L79 of the target, an OmpH family outer membrane protein from Flavobacteriaceae, is a helical leucine around which the starting minibinder gathers several nonpolar side chains. Together with L82, F83 and L115, it forms a hydrophobic patch on the target, bordered by the positive charges of R76, K78, K106 and K109.

Target sequence: MKNIILVMALVFSTTLFGQDPILQKDAPQLQKKAFDITEKYNAQLALDGKQVILFEKKVEEFLIRREKIEKELKGRDKLNALFNLQTQETLEMNNILTRPQLDLYKQIKQEIQPLATVDN

Starting binder, 88 residues: SILDRVAKDEADKKHLRVLIKSLAFMFAQEDLDDISEEEIKDMLYDFLMPEADEIADGKQRKRIKKIIKDNRDELIEAIYEIIEELRQ

In silico complex, binder last:
Amino acid sequence: MKNIILVMALVFSTTLFGQDPILQKDAPQLQKKAFDITEKYNAQLALDGKQVILFEKKVEEFLIRREKIEKELKGRDKLNALFNLQTQETLEMNNILTRPQLDLYKQIKQEIQPLATVDN
Amino acid sequence: SILDRVAKDEADKKHLRVLIKSLAFMFAQEDLDDISEEEIKDMLYDFLMPEADEIADGKQRKRIKKIIKDNRDELIEAIYEIIEELRQ
Repeated sequence: MKNIILVMALVFSTTLFGQDPILQKDAPQLQKKAFDITEKYNAQLALDGKQVILFEKKVEEFLIRREKIEKELKGRDKLNALFNLQTQETLEMNNILTRPQLDLYKQIKQEIQPLATVDN
Repeated sequence: SILDRVAKDEADKKHLRVLIKSLAFMFAQEDLDDISEEEIKDMLYDFLMPEADEIADGKQRKRIKKIIKDNRDELIEAIYEIIEELRQ
């Protein structure tokens, strides 16, 4: 019994060192924002359970990358980076959404996630 | 006004209005003092045309791309004027 408890503690300790610090540092605030954004999309897209999970994770990834662009770039470089990021997110959503859902996503994305507005 | 002159279909006008508004707000949020007016207008076209390529309906996509190409200077000037108004 003593040896089993010691082995369990060692295994538990090693799994904690593999975490991604970038996702941990900003994840709680951006996770909530990603959830709220996903709920707005889902009201119109009718996502299934698997799609909701993948979509929300993709939105969170987009918010993390956008926050880095906002902090590190300005002017021309920022405009180009934000546009390229939006283009890439739309391409990646193609892997999650059906064609009718993707078509609707493209129509409403500027209303739900305007590139100009980050802080709301 | 400009949309009434360049487009006849109400759905096309609505879509163009969304694209124009999105670009205008995006640029108005930035410090543009170091970017020439000519370069800003070139960037606006370079962003506007790929956004039109993402239109799902093939017939609408072709119409809107043609409208943008045939009326480039007038549309880009209109967007630039909106950006300047928003920045003031």

All structures and effects described here are computed, with outcomes drawn from interface scores rather than experiments. Each mutant is built on the current lead, the best design so far, and compared with it.

## F27E/M43Q

The double mutant F27E/M43Q is predicted to bind far more weakly than the starting design. Originally, binder F27 in helix 2 and M43 in helix 3 both rest against target L79, and M43 also meets target R76. The mutant cannot be placed reliably, so its contacts are unknown. A likely cost is that charged and polar groups must shed water to cover a leucine, which offers no hydrogen bonds from its side chain in return.

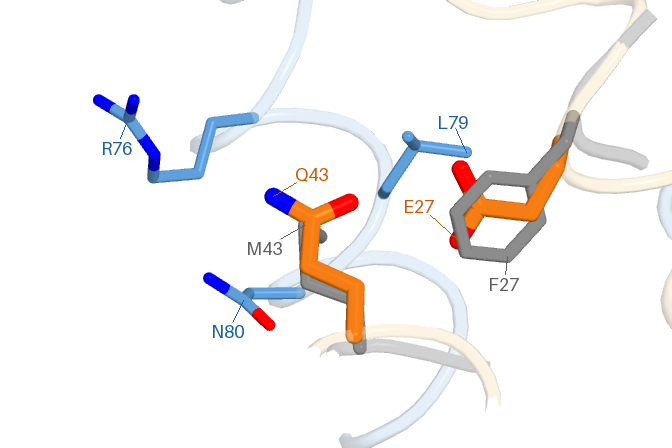
F27E/M43Q is laid onto the earlier design's pose, with old side chains in gray, new ones in orange and target R76, L79 and N80 in blue. These views use one predicted model apiece and draw its polar contacts as dashes; the text goes by what most predictions agree on, which may be fewer bonds.

## F27M/E30Q

F27M/E30Q gives a predicted loss. It removes the same aromatic ring from target L79 and neutralizes binder E30, a loop residue that forms a salt bridge with target K78. The new binding mode is uncertain, and either the missing ring or the missing charge could be responsible.

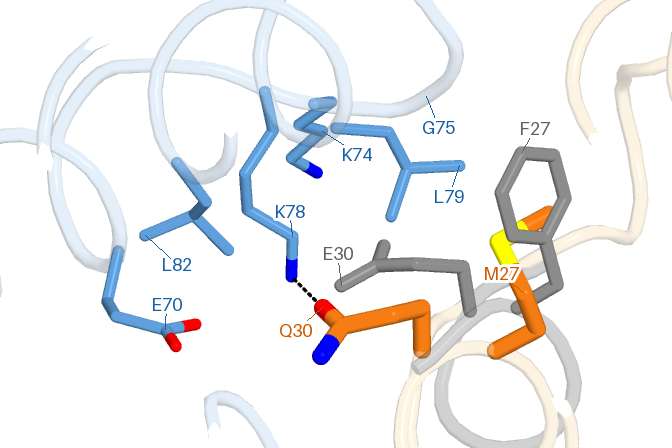
F27M/E30Q is shown near target G75, K78, L79 and L82.

## M26F/E51Q

M26F/E51Q is predicted to strengthen binding and becomes the current lead. In binder helix 2, F26 keeps the methionine's contacts with target L79 and L115 and also reaches L82. In helix 3, Q51 stays against target F83 but gives up the glutamate's hydrogen bond to target Q86. Fuller coverage of the leucines by a broad ring is a plausible explanation, although the two mutations are not tested separately.

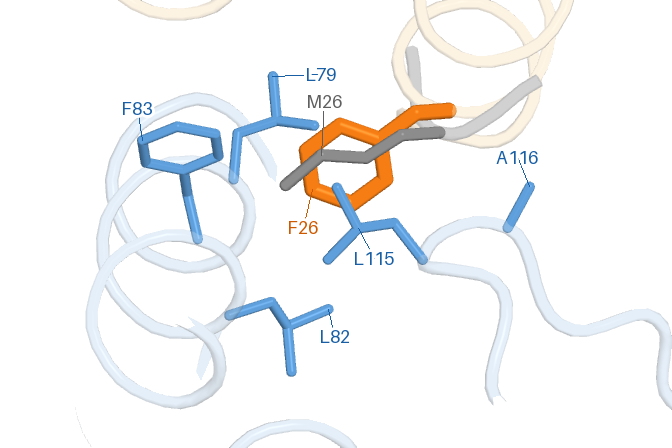
M26F is shown among target L79, L82, F83 and L115.

## F25G

F25G is superior by the score and is carried forward. This helix 2 position only grazes target A116, whether it holds phenylalanine or glycine. The contacts do not explain the gain, and since glycine usually destabilizes helices, it makes a poor general rule.

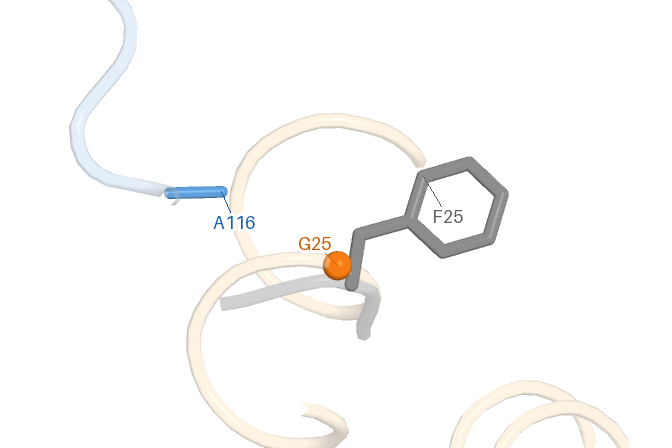
F25G is shown beside target A116.

## E39D/F47Y

Combining E39D and F47Y in helix 3 is predicted to weaken binding. Binder D39 keeps the salt bridge to target R76 but loses the packing that the longer glutamate provides. Binder Y47 still lies against target L79 and F83, and adds hydrogen bonds to target N80 and the nearby backbone. Extra hydrogen bonds need not improve a design, perhaps because they only replace bonds to water.

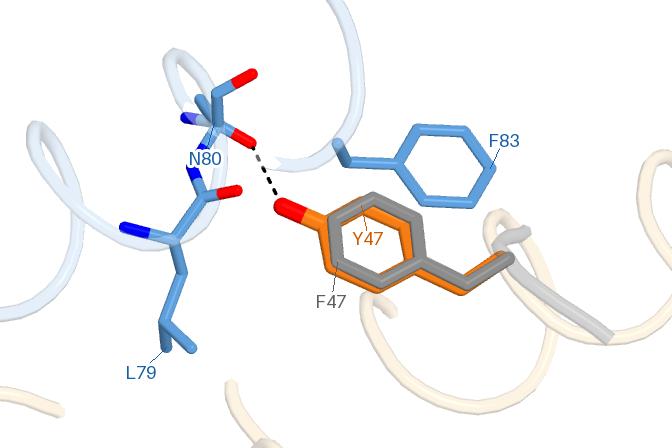
F47Y is shown with target L79, N80 and F83.

## P50A/E77K

The mutant P50A/E77K is predicted to bind more tightly, and both mutations join the current lead. Binder position 50 touches target F83 before and after, while position 77, in helix 4, has no lasting contact with the target. Alanine may suit helix 3 better than proline, which lacks a backbone hydrogen-bond donor, but the contacts cannot assign the credit.

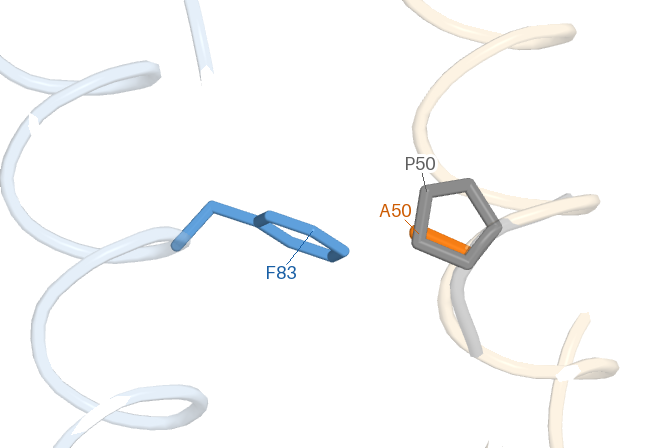
P50A is shown at target F83, with the old binder laid onto the new pose.

## F26L/D42T

A predicted loss follows from F26L/D42T. Binder L26 meets target L79, L82 and L115 just as the phenylalanine does, and position 42 in helix 3 stays out of steady contact. New contacts elsewhere, including binder L23 with target F83, do not compensate. The smaller leucine may fill the patch less completely, though D42T could also contribute.

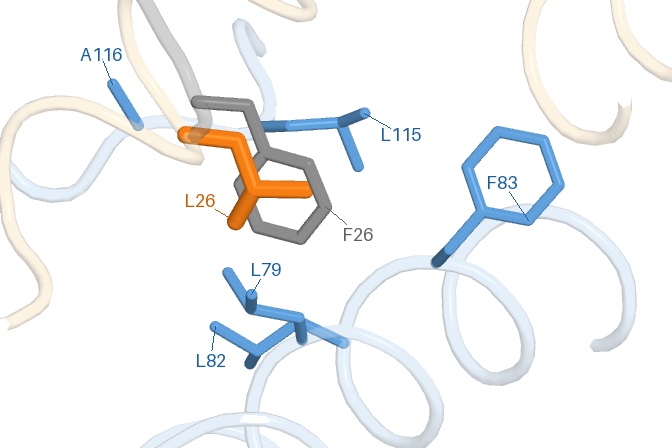
F26L is shown among target L79, L82, F83 and L115.

## M43E

On its own, M43E is predicted to weaken binding greatly. The glutamate gains a salt bridge to target R76 but abandons the methionine's contact with target L79, and binder Q29 lets go of target A116 and T117. Despite the nearby arginine, covering the leucine appears to matter more here than pairing charges, a reading that also fits the earlier mutant containing M43Q.

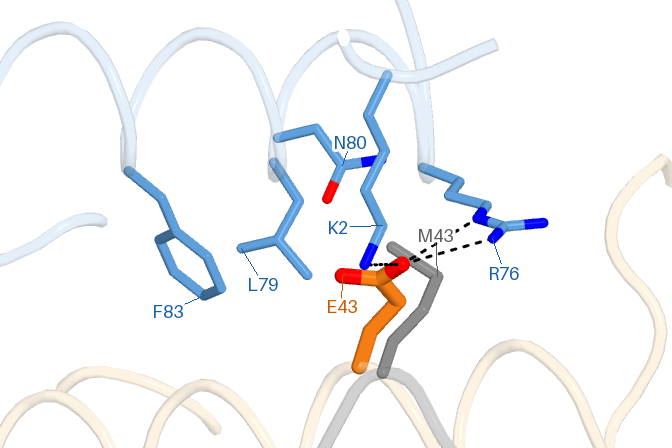
M43E is shown near target R76, L79, N80 and F83.

## I35F/K77E

I35F/K77E is far inferior by the score. In the binder loop, I35 sits against target R76, whereas F35 hardly reaches it. Binder position 77, returned to glutamate, still has no stable partner. The pose shifts, gaining contacts at target Q110 and E111 while losing some at L79, A116 and T117. The bulkier ring may fit poorly, but its effect cannot be separated from the charge reversal.

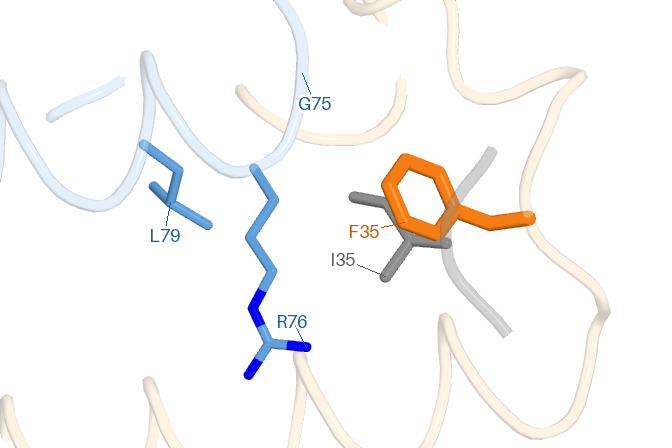
I35F is shown with target G75, R76 and L79.

## L19R/M43I

L19R/M43I brings a predicted gain and becomes the current lead. Where L19 in binder helix 2 has no steady contact, R19 hydrogen-bonds to the backbone of target K106 and Q107 and lies along Q110. Binder I43 preserves the contacts with target R76 and L79. Elsewhere, binder V18 and S22 gain packing while E30 and I35 lose some. The pair probably works by adding a polar anchor while keeping the leucine covered.

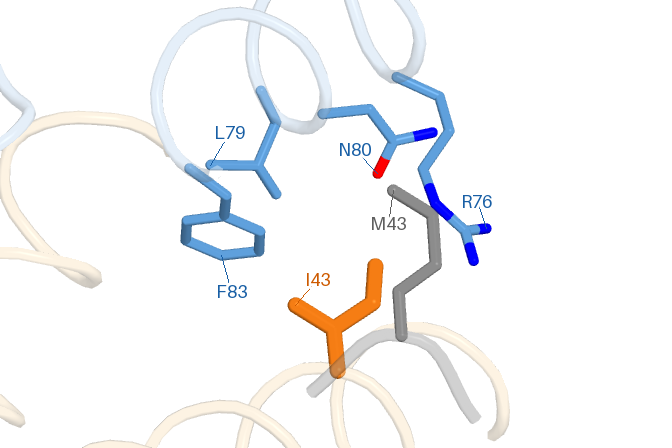
M43I is shown against target R76, L79, N80 and F83.

## S22W/F26V

With S22W/F26V, the design is predicted to bind much more weakly. In the current lead, the small binder S22 fits against target Q110 and P114, hydrogen-bonding to Q110 and the L115 backbone, while binder F26 spans target K78, L79, L82 and L115. No dependable pose emerges for the mutant. Tryptophan may crowd a tight polar site, and valine may be too short for the patch.

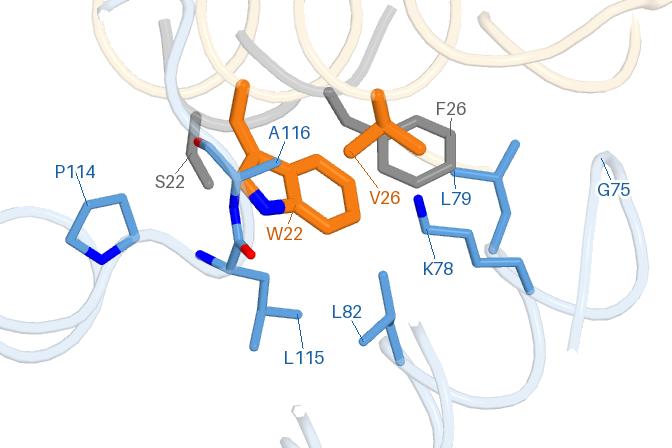
S22W/F26V is shown near target L79, L82, P114 and L115.

## F26Y/E54Y

F26Y/E54Y produces a large predicted loss. It adds a hydroxyl to the ring facing the target's leucines and replaces binder E54, which reaches from helix 3 to touch target K106 and form a salt bridge with K109. The mutant's placement is unresolved, so a buried hydroxyl and a lost charge pair remain only possible causes.

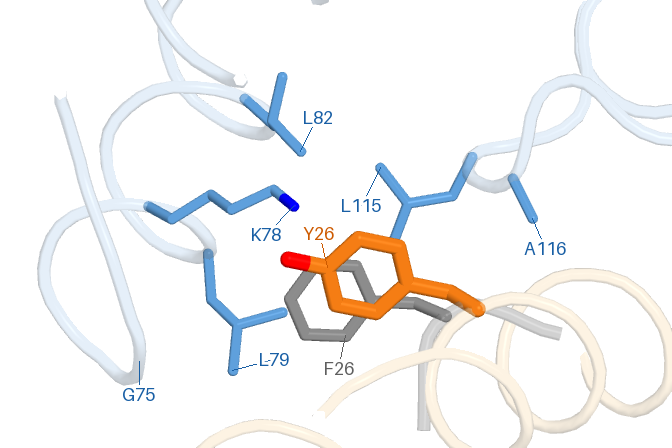
F26Y is shown among target K78, L79, L82 and L115.

## E54T

The single mutation E54T is predicted to weaken binding sharply. Threonine loses the salt bridge to target K109 and only brushes target K106. Farther away, binder L23 and Q29 lose contacts with the target loop from L115 to T117. This suggests that the long, charged glutamate helps hold the wider interface in place.

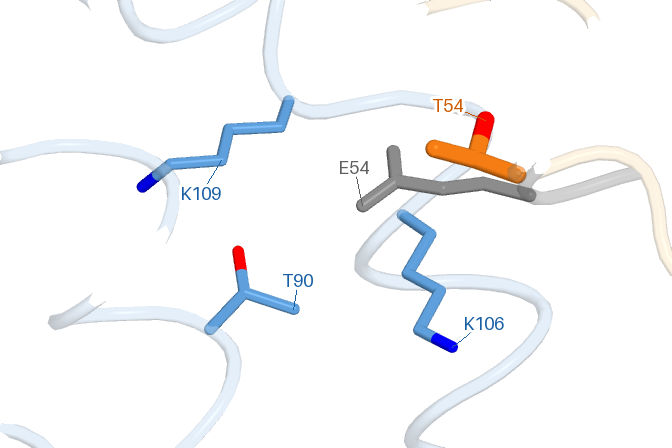
E54T is shown with target T90, K106 and K109.

## E54D

By the score, E54D is far inferior to the current lead. Aspartate retains both the contact with target K106 and the salt bridge to K109, so the contacts alone do not account for the result. Being one methylene shorter, it may make them with poorer geometry. Charge by itself seems insufficient here.

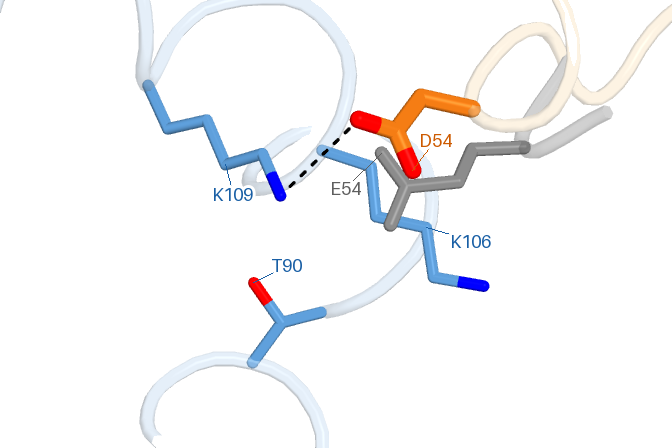
E54D is shown beside target T90, K106 and K109.

## E30T/F47M

E30T/F47M is predicted to bind far more weakly. Binder T30 touches target G75 and L79 but lacks the glutamate's salt bridge to K78 and hydrogen bond to the G75 backbone. Binder F47, which in the current lead spans target F83, Q110 and L115, gives way to a methionine that reaches only F83. Either loss could matter.

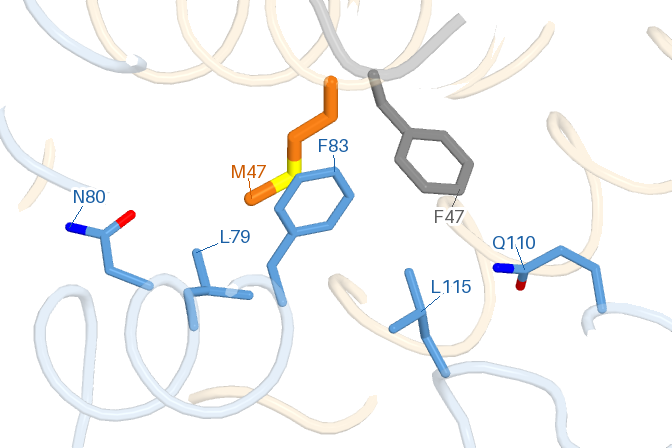
F47M is shown near target L79, F83, Q110 and L115.

## K14R/R19A

For K14R/R19A, the predicted loss is large. In binder helix 2, R14 turns a glancing contact with target E111 into a salt bridge, but A19 loses the backbone hydrogen bonds to target K106 and Q107 and the contact with Q110. The new charge pair apparently cannot replace what arginine offers at position 19.

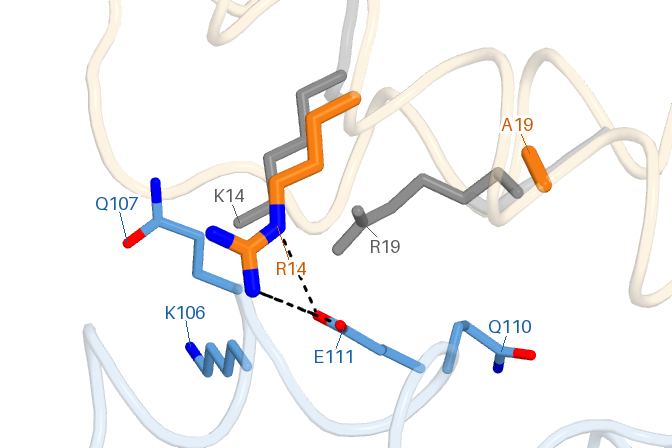
K14R/R19A is shown with target K106, Q107, Q110 and E111.

## A56Y

A56Y leaves predicted binding essentially unchanged and is not kept. The binder loop's alanine touches target D103, whereas tyrosine finds no stable partner. Neighboring binder I55 gains contacts with target K106 and Q107, which may offset the loss.

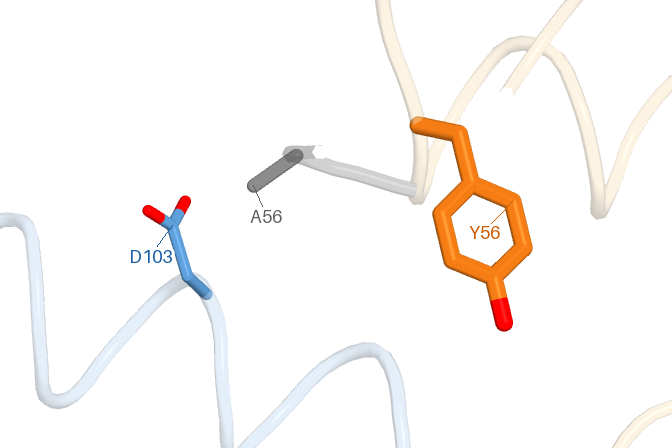
A56Y is shown near target D103.

## The final design

The best design carries L19R/F25G/M26F/M43I/P50A/E51Q/E77K and is predicted to bind far more tightly than the start, with a confidently modelled interface.

Final sequence: SILDRVAKDEADKKHLRVRIKSLAGFFAQEDLDDISEEEIKDILYDFLMAQADEIADGKQRKRIKKIIKDNRDELIKAIYEIIEELRQ

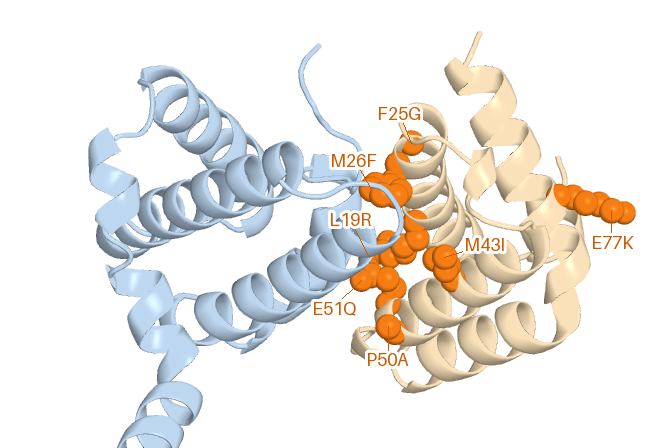
The final complex shows the target in pale blue and the binder in pale orange, with side chains that differ from the start as orange spheres.

The predictions favor a nonpolar center over target L79, L82, F83 and L115, with phenylalanine at binder positions 26 and 47 and a hydrophobic residue such as isoleucine at 43. Around it, they favor glutamates at binder positions 30, 39 and 54, paired with target K78, R76 and K109 respectively. Near target Q110, they favor a long arginine at binder position 19 and a small serine at 22, both bonding to the target backbone.

The clearest things to avoid, each tested alone, are a negative charge at binder position 43 and a shorter side chain at 54, even an acidic one. Paired mutations also argue, less directly, against bulk at binder positions 22 and 35, replacing F27, and smaller or hydroxyl-bearing residues at 26 and 47.